Interviewer: The target is an Hpt domain-containing protein from Brevundimonas, with this sequence: MSADALEPLRLRFRQRAGEESRHLADALARGDISEIERLAHGLAGVAGLFGFADIGALALEIDGEFARGEALSLDKVRALIIALEGLSPYS

The starting nanobody is: EVQLLESGGGLVQAGDSLRLSCAASGRTVDDLYMGWFRQAPGKEREFVAAILPKEDLTYYADSVKGRFTISRDNAKNTVYLQMNSLKPEDTAIYYCAAGGVPGSGNVRKPEDYDYWGQGTQVTVSS

Predicted structure:
């Protein structure tokens, strides 16, 4: 697949990144741990494919910790929020 | 399996402070999200405060924010609820609760906690 074919997908991901960041931050503020898992799982499935490797890796780590029954890593969740916010053109 | 034992309840006057303790056994409190709930006569059990495992991130009901503080002492395997500026409206049985499974819920929902103590009565007279 050529780099040109992926560019519309990358743009759409960037355009939505701020919303994803706010959803994660809101879920963390509410203590809604299952919503954090859902959001990280969705990001883990797509971010790496669109070339956002750092976001994809963080999301995969968080999702994997949930799958193994491990405690929420606040540092990783905060890093994911920051990375998504930094990607958004409207942050 | 986790067992929880609350203590520190009692009768106090409005404006007083009281500290509740929740001693845990079976698992370390740093591996569980821990919460305090309360139930007044004729009312449903309501969320008071919670603290996340491994972190000191805390959550509070709006009615207690600024007056109550949840904390954890890993050496004693105990969670505390420091209650300041108590009001007659704070009168209730206070329950300690623990949930140990990530992705199992919302810290504010009693149905998302797996383990519960027997409760300790707090009565605040005017």
């Amino acid at each position: 697949m050529s780099a040109d074919a992926l560019e519309p997908l990358r743009l759409r991901f960037r355009q939505r990144a701020g919303e994803e960041s706010r959803h994660l931050a809101d879920a963390l503020a509410r203590g809604d741990i299952s919503e954090i898992e859902r959001l990280a799982h969705g990001l883990a499935g797509v971010a790496g494919l669109f070339g956002f490797a750092d976001i994809g890796a963080l999301a995969l780590e968080i999702d994997g910790e949930f799958a193994r029954g491990e405690a929420l890593s606040l540092d990783k969740v905060r890093a994911l929020i920051i990375a998504l916010e930094g990607l958004s053109p409207y942050s | 399996e986790v067992q929880l034992l609350e203590s520190g309840g009692g009768l106090v006057q409005a404006g007083d402070s009281l500290r509740l303790s929740c001693a845990a056994s079976g698992r370390t409190v740093d591996d569980l999200y821990m919460g305090w709930f309360r139930q007044a006569p004729g009312k449903e059990r309501e969320f008071v405060a919670a603290i996340l495992p491994k972190e000191d991130l805390t959550y509070y009901a709006d009615s207690v924010k600024g007056r109550f503080t949840i904390s954890r002492d890993n050496a004693k395997n105990t969670v505390y609820l420091q209650m300041n500026s108590l009001k007659p409206e704070d009168t209730a049985i206070y329950y300690c609760a623990a949930g140990g499974v990530p992705g199992s819920g919302n810290v504010r929902k009693p149905e998302d906690y797996d383990y519960w103590g027997q409760g300790t009565q707090v009565t605040v007279s005017s």

Designer: All structures and effects here are computed, by comparing predicted interfaces, rather than measured.

Interviewer: Numbering each chain sequentially, take G105D. The binder's Gly105, in CDR3, hydrogen-bonds backbone to backbone with the target's Ile33 and Ser34. Is this variant predicted to bind worse than the start?

Designer: Yes, far worse, and no reliable pose emerges. Such close backbone pairing probably leaves little room for a side chain, especially a charged one.

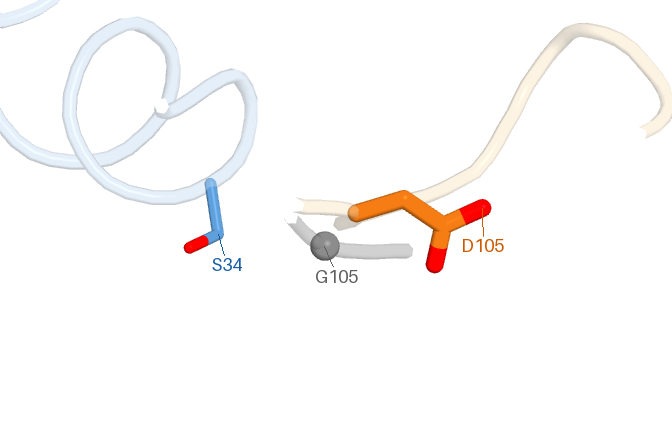
G105D beside the target's Ser34, with the old side chain gray, the new one orange and target residues blue. Here and below, any dashes link polar atoms that lie close in one sampled model; the text counts only contacts that most of the models share.

Interviewer: Next door, the binder's Ser104 has no steady target contact. Should I expect S104G to leave binding intact or change it?

Designer: Change it, for the better, so this becomes the parent for further swaps. Gly104 only grazes the target's Ser34, which explains little. Perhaps glycine lets the loop bend more comfortably.

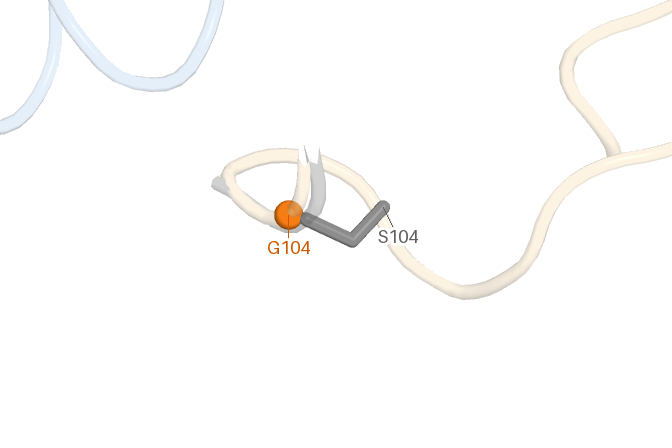
S104G, with no target residue near enough to draw.

Interviewer: Does G105S cost any predicted binding, given that glycine's backbone bonds to the target's Ile33 and Ser34?

Designer: Yes, some is lost. Serine keeps those bonds, so the contacts don't explain it. Even a small side chain may strain a turn suited to glycine.

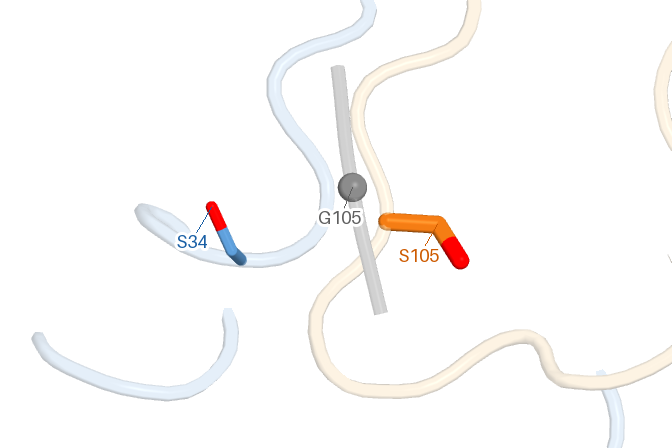
G105S near the target's Ser34.

Interviewer: Would G104Y, replacing the glycine that grazes the target's Ser34, likely compromise the hold?

Designer: Yes, it likely weakens it. Tyrosine just brushes the target's Ser34 and Phe66, while the binder's Leu52 gains contact with target Ile33. The ring seems to find too little packing to repay the lost flexibility.

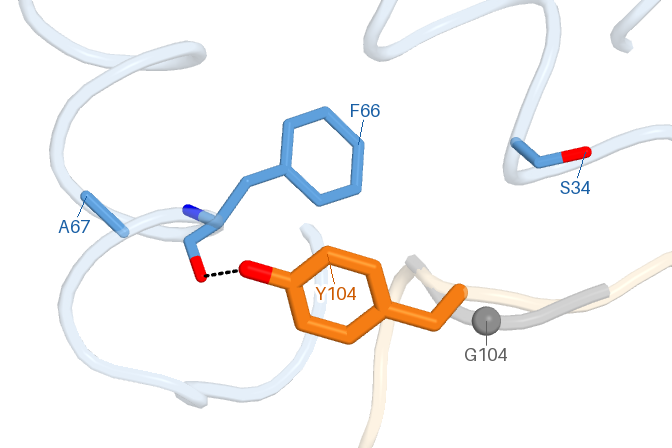
G104Y with the target's Ser34, Phe66 and Ala67.

Interviewer: Now Y33P+G105S+R108K. The binder's Tyr33, in CDR1, rests against target Ile33, Gly105 pairs with target Ile33 and Ser34, and Arg108 hydrogen-bonds to the backbone of target Arg30. Is predicted binding worse than the parent's?

Designer: Yes, much worse, with no dependable pose. G105S is already unfavorable alone. Removing the ring and shortening the basic side chain may add to that, but their shares can't be separated.

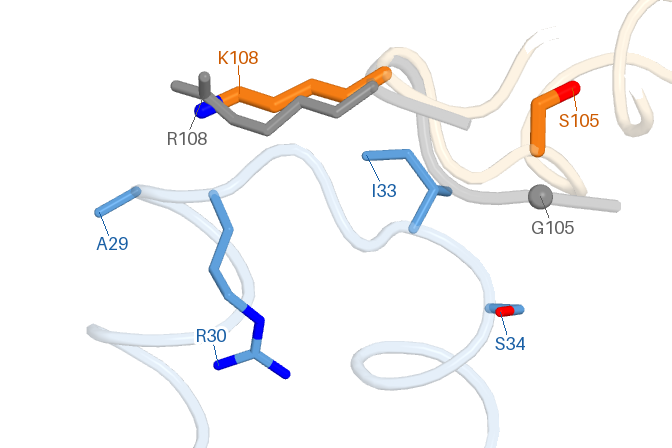
The G105S and R108K swaps with the target's Ala29, Arg30, Ile33 and Ser34.

Interviewer: In Y33F+P102R+G103D, the binder's Tyr33 starts against target Ile33. Pro102 lightly touches the target's Phe66, Gly69 and Glu70, and Gly103 its Ser34, Glu37 and Phe66. Should I expect binding to change?

Designer: Yes, for the worse. Phe33 and Asp103 make no steady contact, while Arg102 lies against target Gly69. The binder's Leu52 gains target Leu74, but its Glu55 comes near the like-charged target Asp75. Repulsion and lost packing could both contribute, and no single swap can be blamed.

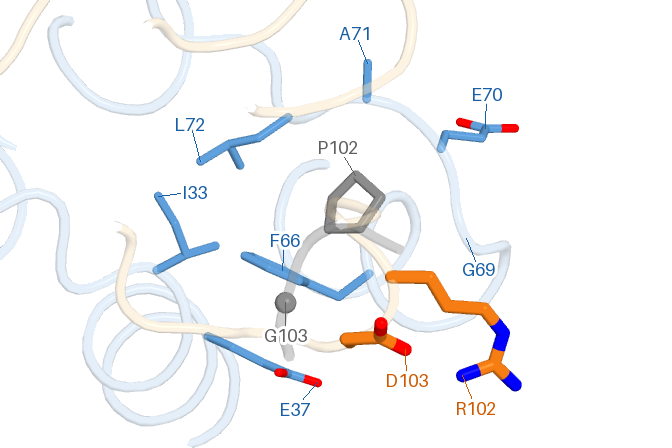
The P102R and G103D swaps with target residues including Glu37, Phe66, Gly69 and Glu70.

Interviewer: Does G103M cost anything in the prediction? That glycine skims the target's Ser34, Glu37 and Phe66.

Designer: Yes, a great deal. Methionine settles against target Phe66, and the binder's Val101 reaches target Gly69, so added contact isn't enough. The loop's shape may depend on glycine here too.

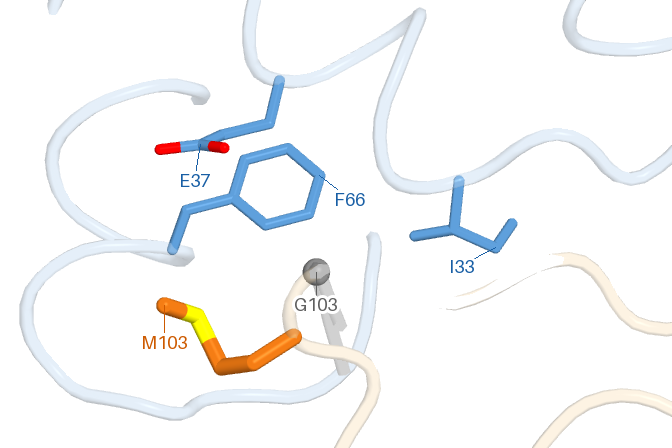
G103M with the target's Ile33, Glu37 and Phe66.

Interviewer: Take G104Q+G105N+N106E. These binder residues respectively graze target Ser34, pair with target Ile33 and Ser34, and lean on target Asp32. Is the hold likely to suffer?

Designer: Yes, severely, and the model can't place the binder with confidence. Replacing both glycines could distort the turn, and glutamate could repel target Asp32, though neither effect is isolated.

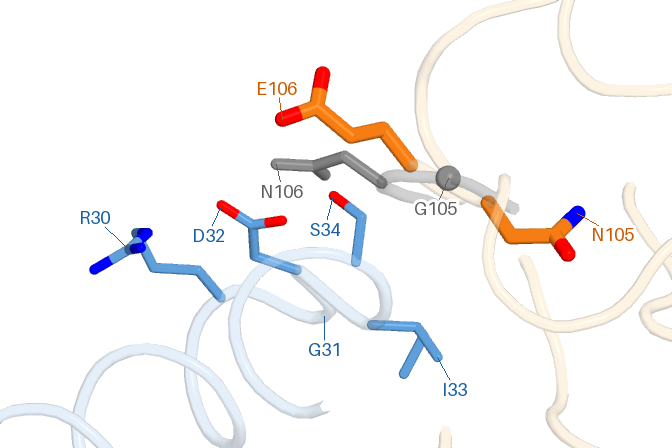
The G105N and N106E swaps beside the target's Arg30 through Ser34.

Interviewer: P102D replaces the proline that brushes the target's Phe66, Gly69 and Glu70. Is it predicted to bind worse than the parent?

Designer: Yes, worse. Aspartate has no steady contact, although the binder's Gly105 gains a backbone hydrogen bond to target Ser34. Negative charge may be unwelcome near target Glu70.

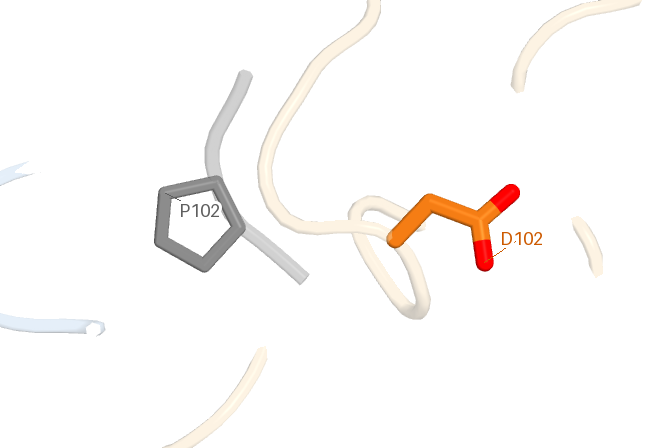
P102D, with the old binder laid onto the new pose and no target residue close enough to show.

Interviewer: The binder's Arg108 hydrogen-bonds to the backbone of target Arg30. Should I expect R108E to preserve binding or alter it?

Designer: Alter it, very much for the worse. Glutamate hardly touches Arg30, and a new contact between binder Val101 and target Ile33 doesn't compensate. Opposite charges might look attractive, but arginine probably donates to a backbone carbonyl, which glutamate cannot do.

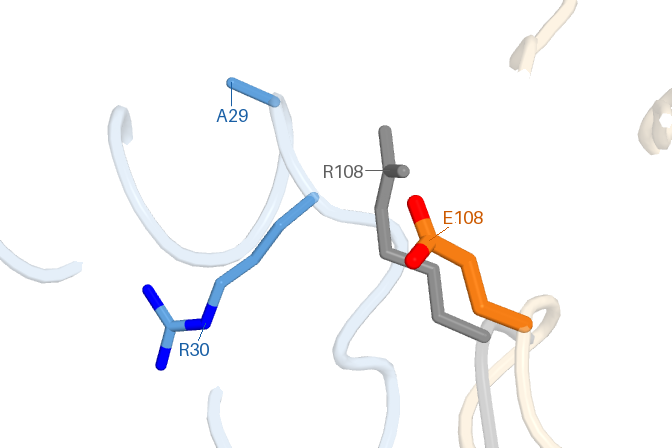
R108E with the target's Ala29 and Arg30.

Interviewer: Consider D30S+G99R+P102R. The binder's Asp30, in CDR1, and Gly99, in CDR3, lack steady contacts, while Pro102 skims the target's Phe66, Gly69 and Glu70. Is there a predicted cost?

Designer: No, it gains binding and becomes the parent. None of the new residues touches the target steadily, though the binder's Gly105 adds a backbone hydrogen bond to target Ser34. That bond also appears with P102D, so it's hardly a sufficient explanation. The added positive charge may suit this acidic surface, but the credit belongs to the set.

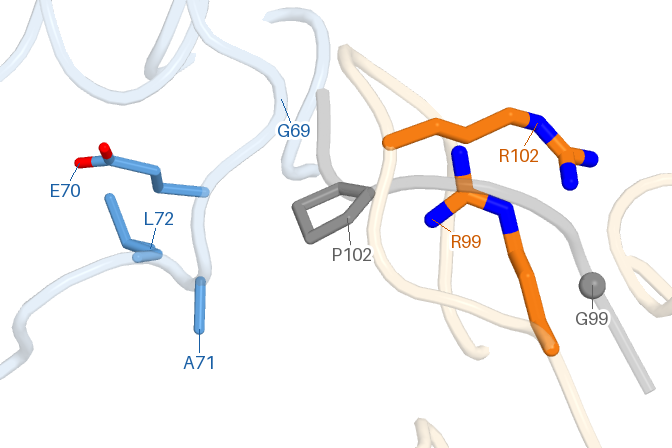
The P102R and G99R swaps with the target's Gly69, Glu70, Ala71 and Leu72.

Interviewer: Would N106K, where the binder's asparagine leans on target Asp32, likely compromise the hold?

Designer: Unlikely; it probably stays about the same, and the parent keeps Asn106. Lysine retains the contact and forms a salt bridge with Asp32. That attraction may only repay the cost of shedding water and restraining a flexible side chain.

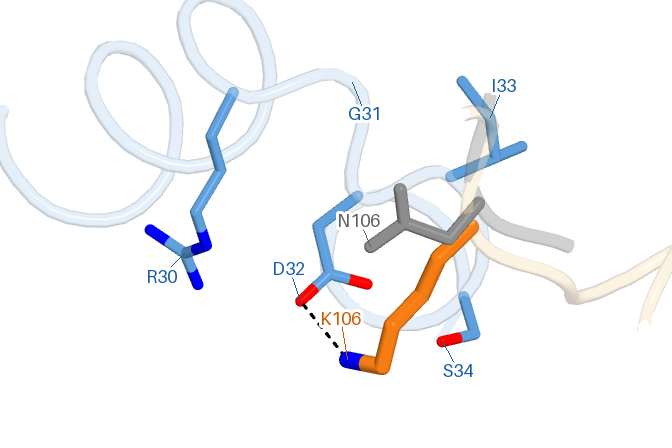
N106K with target Asp32 and its neighbors from Arg30 to Ser34.

Interviewer: In CDR2, the binder's Leu57 sits against the target's Leu28 and Leu74. Is L57M a worse binder in the model?

Designer: No, it's better, and it becomes the parent. Methionine touches the same leucines. Its longer, unbranched side chain plausibly fits this hydrophobic patch more snugly.

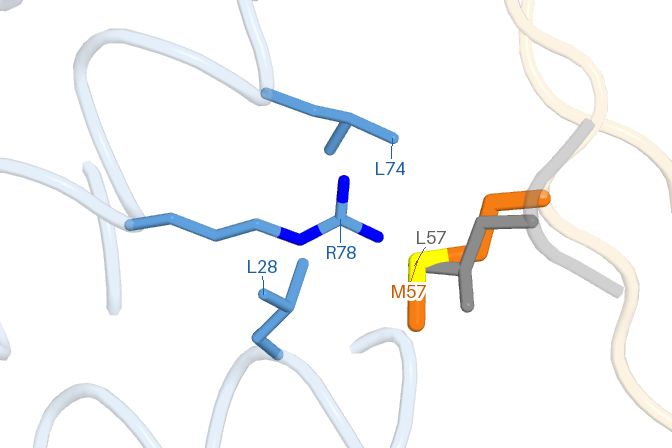
L57M with the target's Leu28, Leu74 and Arg78.

Interviewer: Next is Y59F+G104A+V107A. The binder's Tyr59 hydrogen-bonds to the backbone of target Leu28 and covers Ala29, Arg30 and Gly31. Gly104's backbone now bonds to target Glu37, and Val107 nestles against target Gly31, pairing backbones with it. Should I expect binding to stay intact?

Designer: No, expect a steep fall, with no trustworthy pose. Phenylalanine lacks the bonding hydroxyl, Ala104 restricts the turn, and Ala107 offers less packing. Any of these could matter.

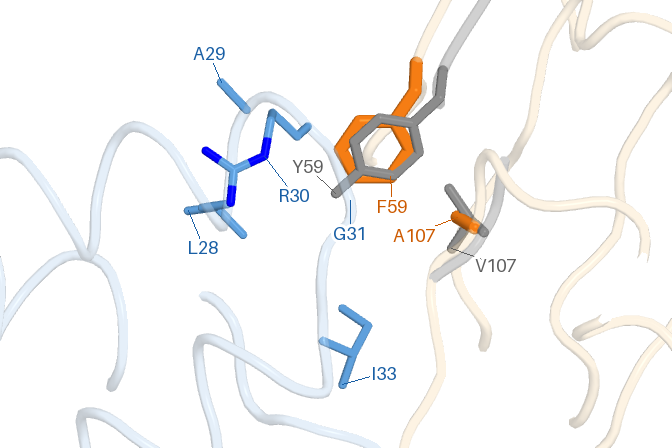
The Y59F and V107A swaps with the target's Leu28 through Gly31 and Ile33.

Interviewer: What about L52I+Y59R+G105L? The binder's Leu52 contacts target Leu74, Tyr59 lies along target Leu28 through Gly31, and Gly105 bonds to target Ile33 and Ser34. Does it cost predicted binding?

Designer: Yes, heavily, and no convincing pose appears. Leucine at 105 is a suspect, given the other swaps there, but losing the tyrosine ring or reshaping residue 52 could also hurt.

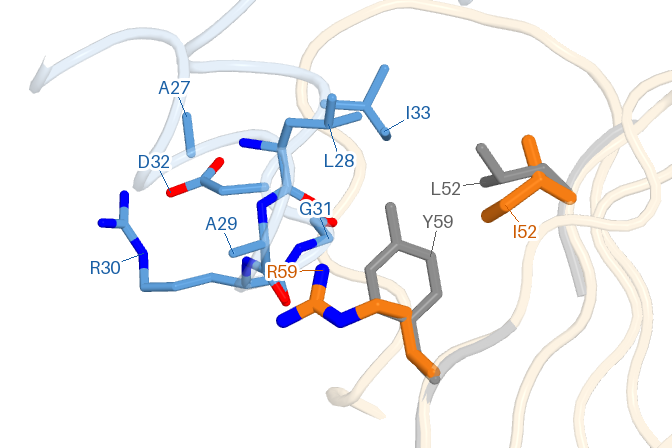
The Y59R and L52I swaps laid onto the earlier design's pose, beside the target's Ala27 through Ile33.

Interviewer: Take G104Y on the current parent, where the glycine's backbone bonds to target Glu37. Would it likely compromise the hold?

Designer: Yes, and by a wide margin. Tyrosine presses against Glu37, but the hydrogen bond is gone. That loss may explain why the penalty is larger than on the earlier parent, which lacks the bond.

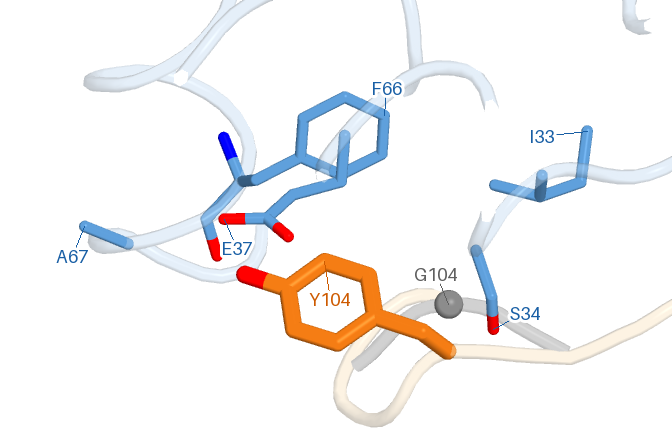
G104Y with target residues including Ser34, Glu37 and Phe66.

Interviewer: In Y33L+Y59H+V107K, the binder's Tyr33 starts against target Ile33, Tyr59 bonds to target Leu28's backbone, and Val107 pairs with target Gly31. Is predicted binding worse?

Designer: Yes, far worse, without a credible pose. Histidine may not reach as tyrosine does, leucine offers a smaller surface, and lysine puts charge where valine packs. Their individual effects remain unknown.

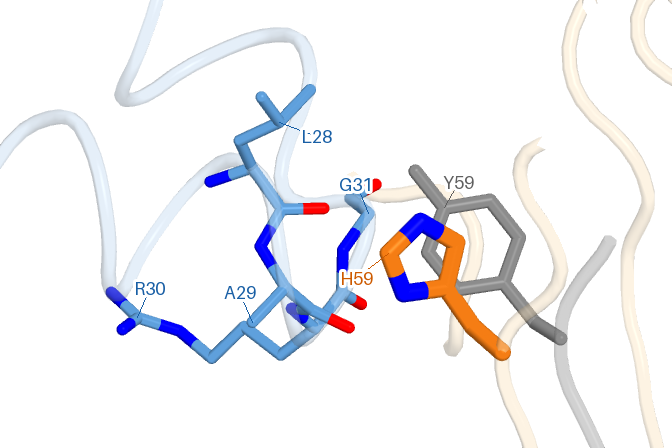
The Y59H swap with the target's Leu28, Ala29, Arg30 and Gly31.

Interviewer: G105W replaces the glycine whose backbone bonds to the target's Ile33 and Ser34. Should I expect binding to hold or change?

Designer: Change, greatly for the worse. Those bonds survive, and the binder's Gly104 adds one to target Ser34, but its Tyr33 loses contact with target Ile33. The bulky ring may disturb the surrounding fit.

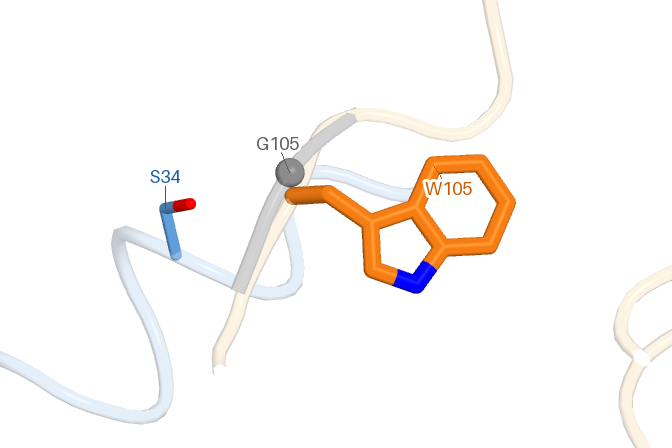
G105W near the target's Ser34.

Interviewer: Which design comes out best overall?

Designer: The one carrying D30S+G99R+P102R+S104G+L57M. It is predicted to bind far better than the start, although its modelled interface is only moderately confident. Its sequence is: EVQLLESGGGLVQAGDSLRLSCAASGRTVSDLYMGWFRQAPGKEREFVAAILPKEDMTYYADSVKGRFTISRDNAKNTVYLQMNSLKPEDTAIYYCAARGVRGGGNVRKPEDYDYWGQGTQVTVSS

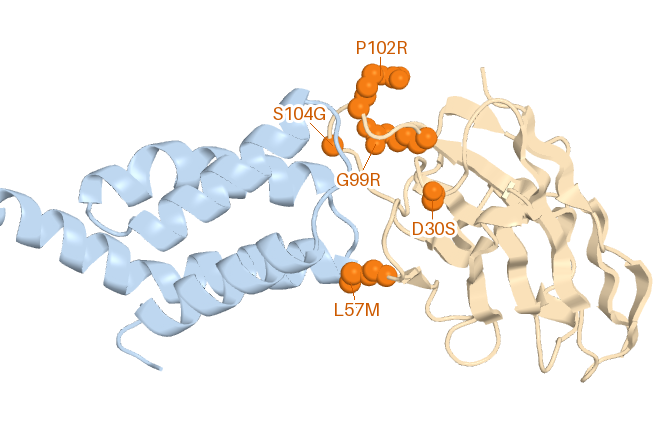
The whole final complex, with the target pale blue, the binder pale orange and side chains that differ from the start as orange spheres.

Interviewer: What does this target want from a binder?

Designer: The predictions favor a compact CDR3 that bonds through its backbone: Gly104 to target Glu37, Gly105 to target Ile33 and Ser34, and Val107 to target Gly31. They favor glycine at binder positions 103 through 105, and a hydrogen-bond donor like Arg108 for the backbone of target Arg30. Position 106 accepts asparagine or lysine.

Around that loop, they favor hydrophobic packing, with flexible Met57 against the target's Leu28 and Leu74, and Leu52 also on Leu74. Tyr33 on target Ile33 and Tyr59 along target Leu28 through Gly31 look worth keeping, though these tyrosines, Leu52 and Val107 are only ever swapped in combination. Extra positive charge near the site may help.

They disfavor acidic residues at binder positions 102, 105 and 108, and bulk in the glycine turn, even when it adds contacts.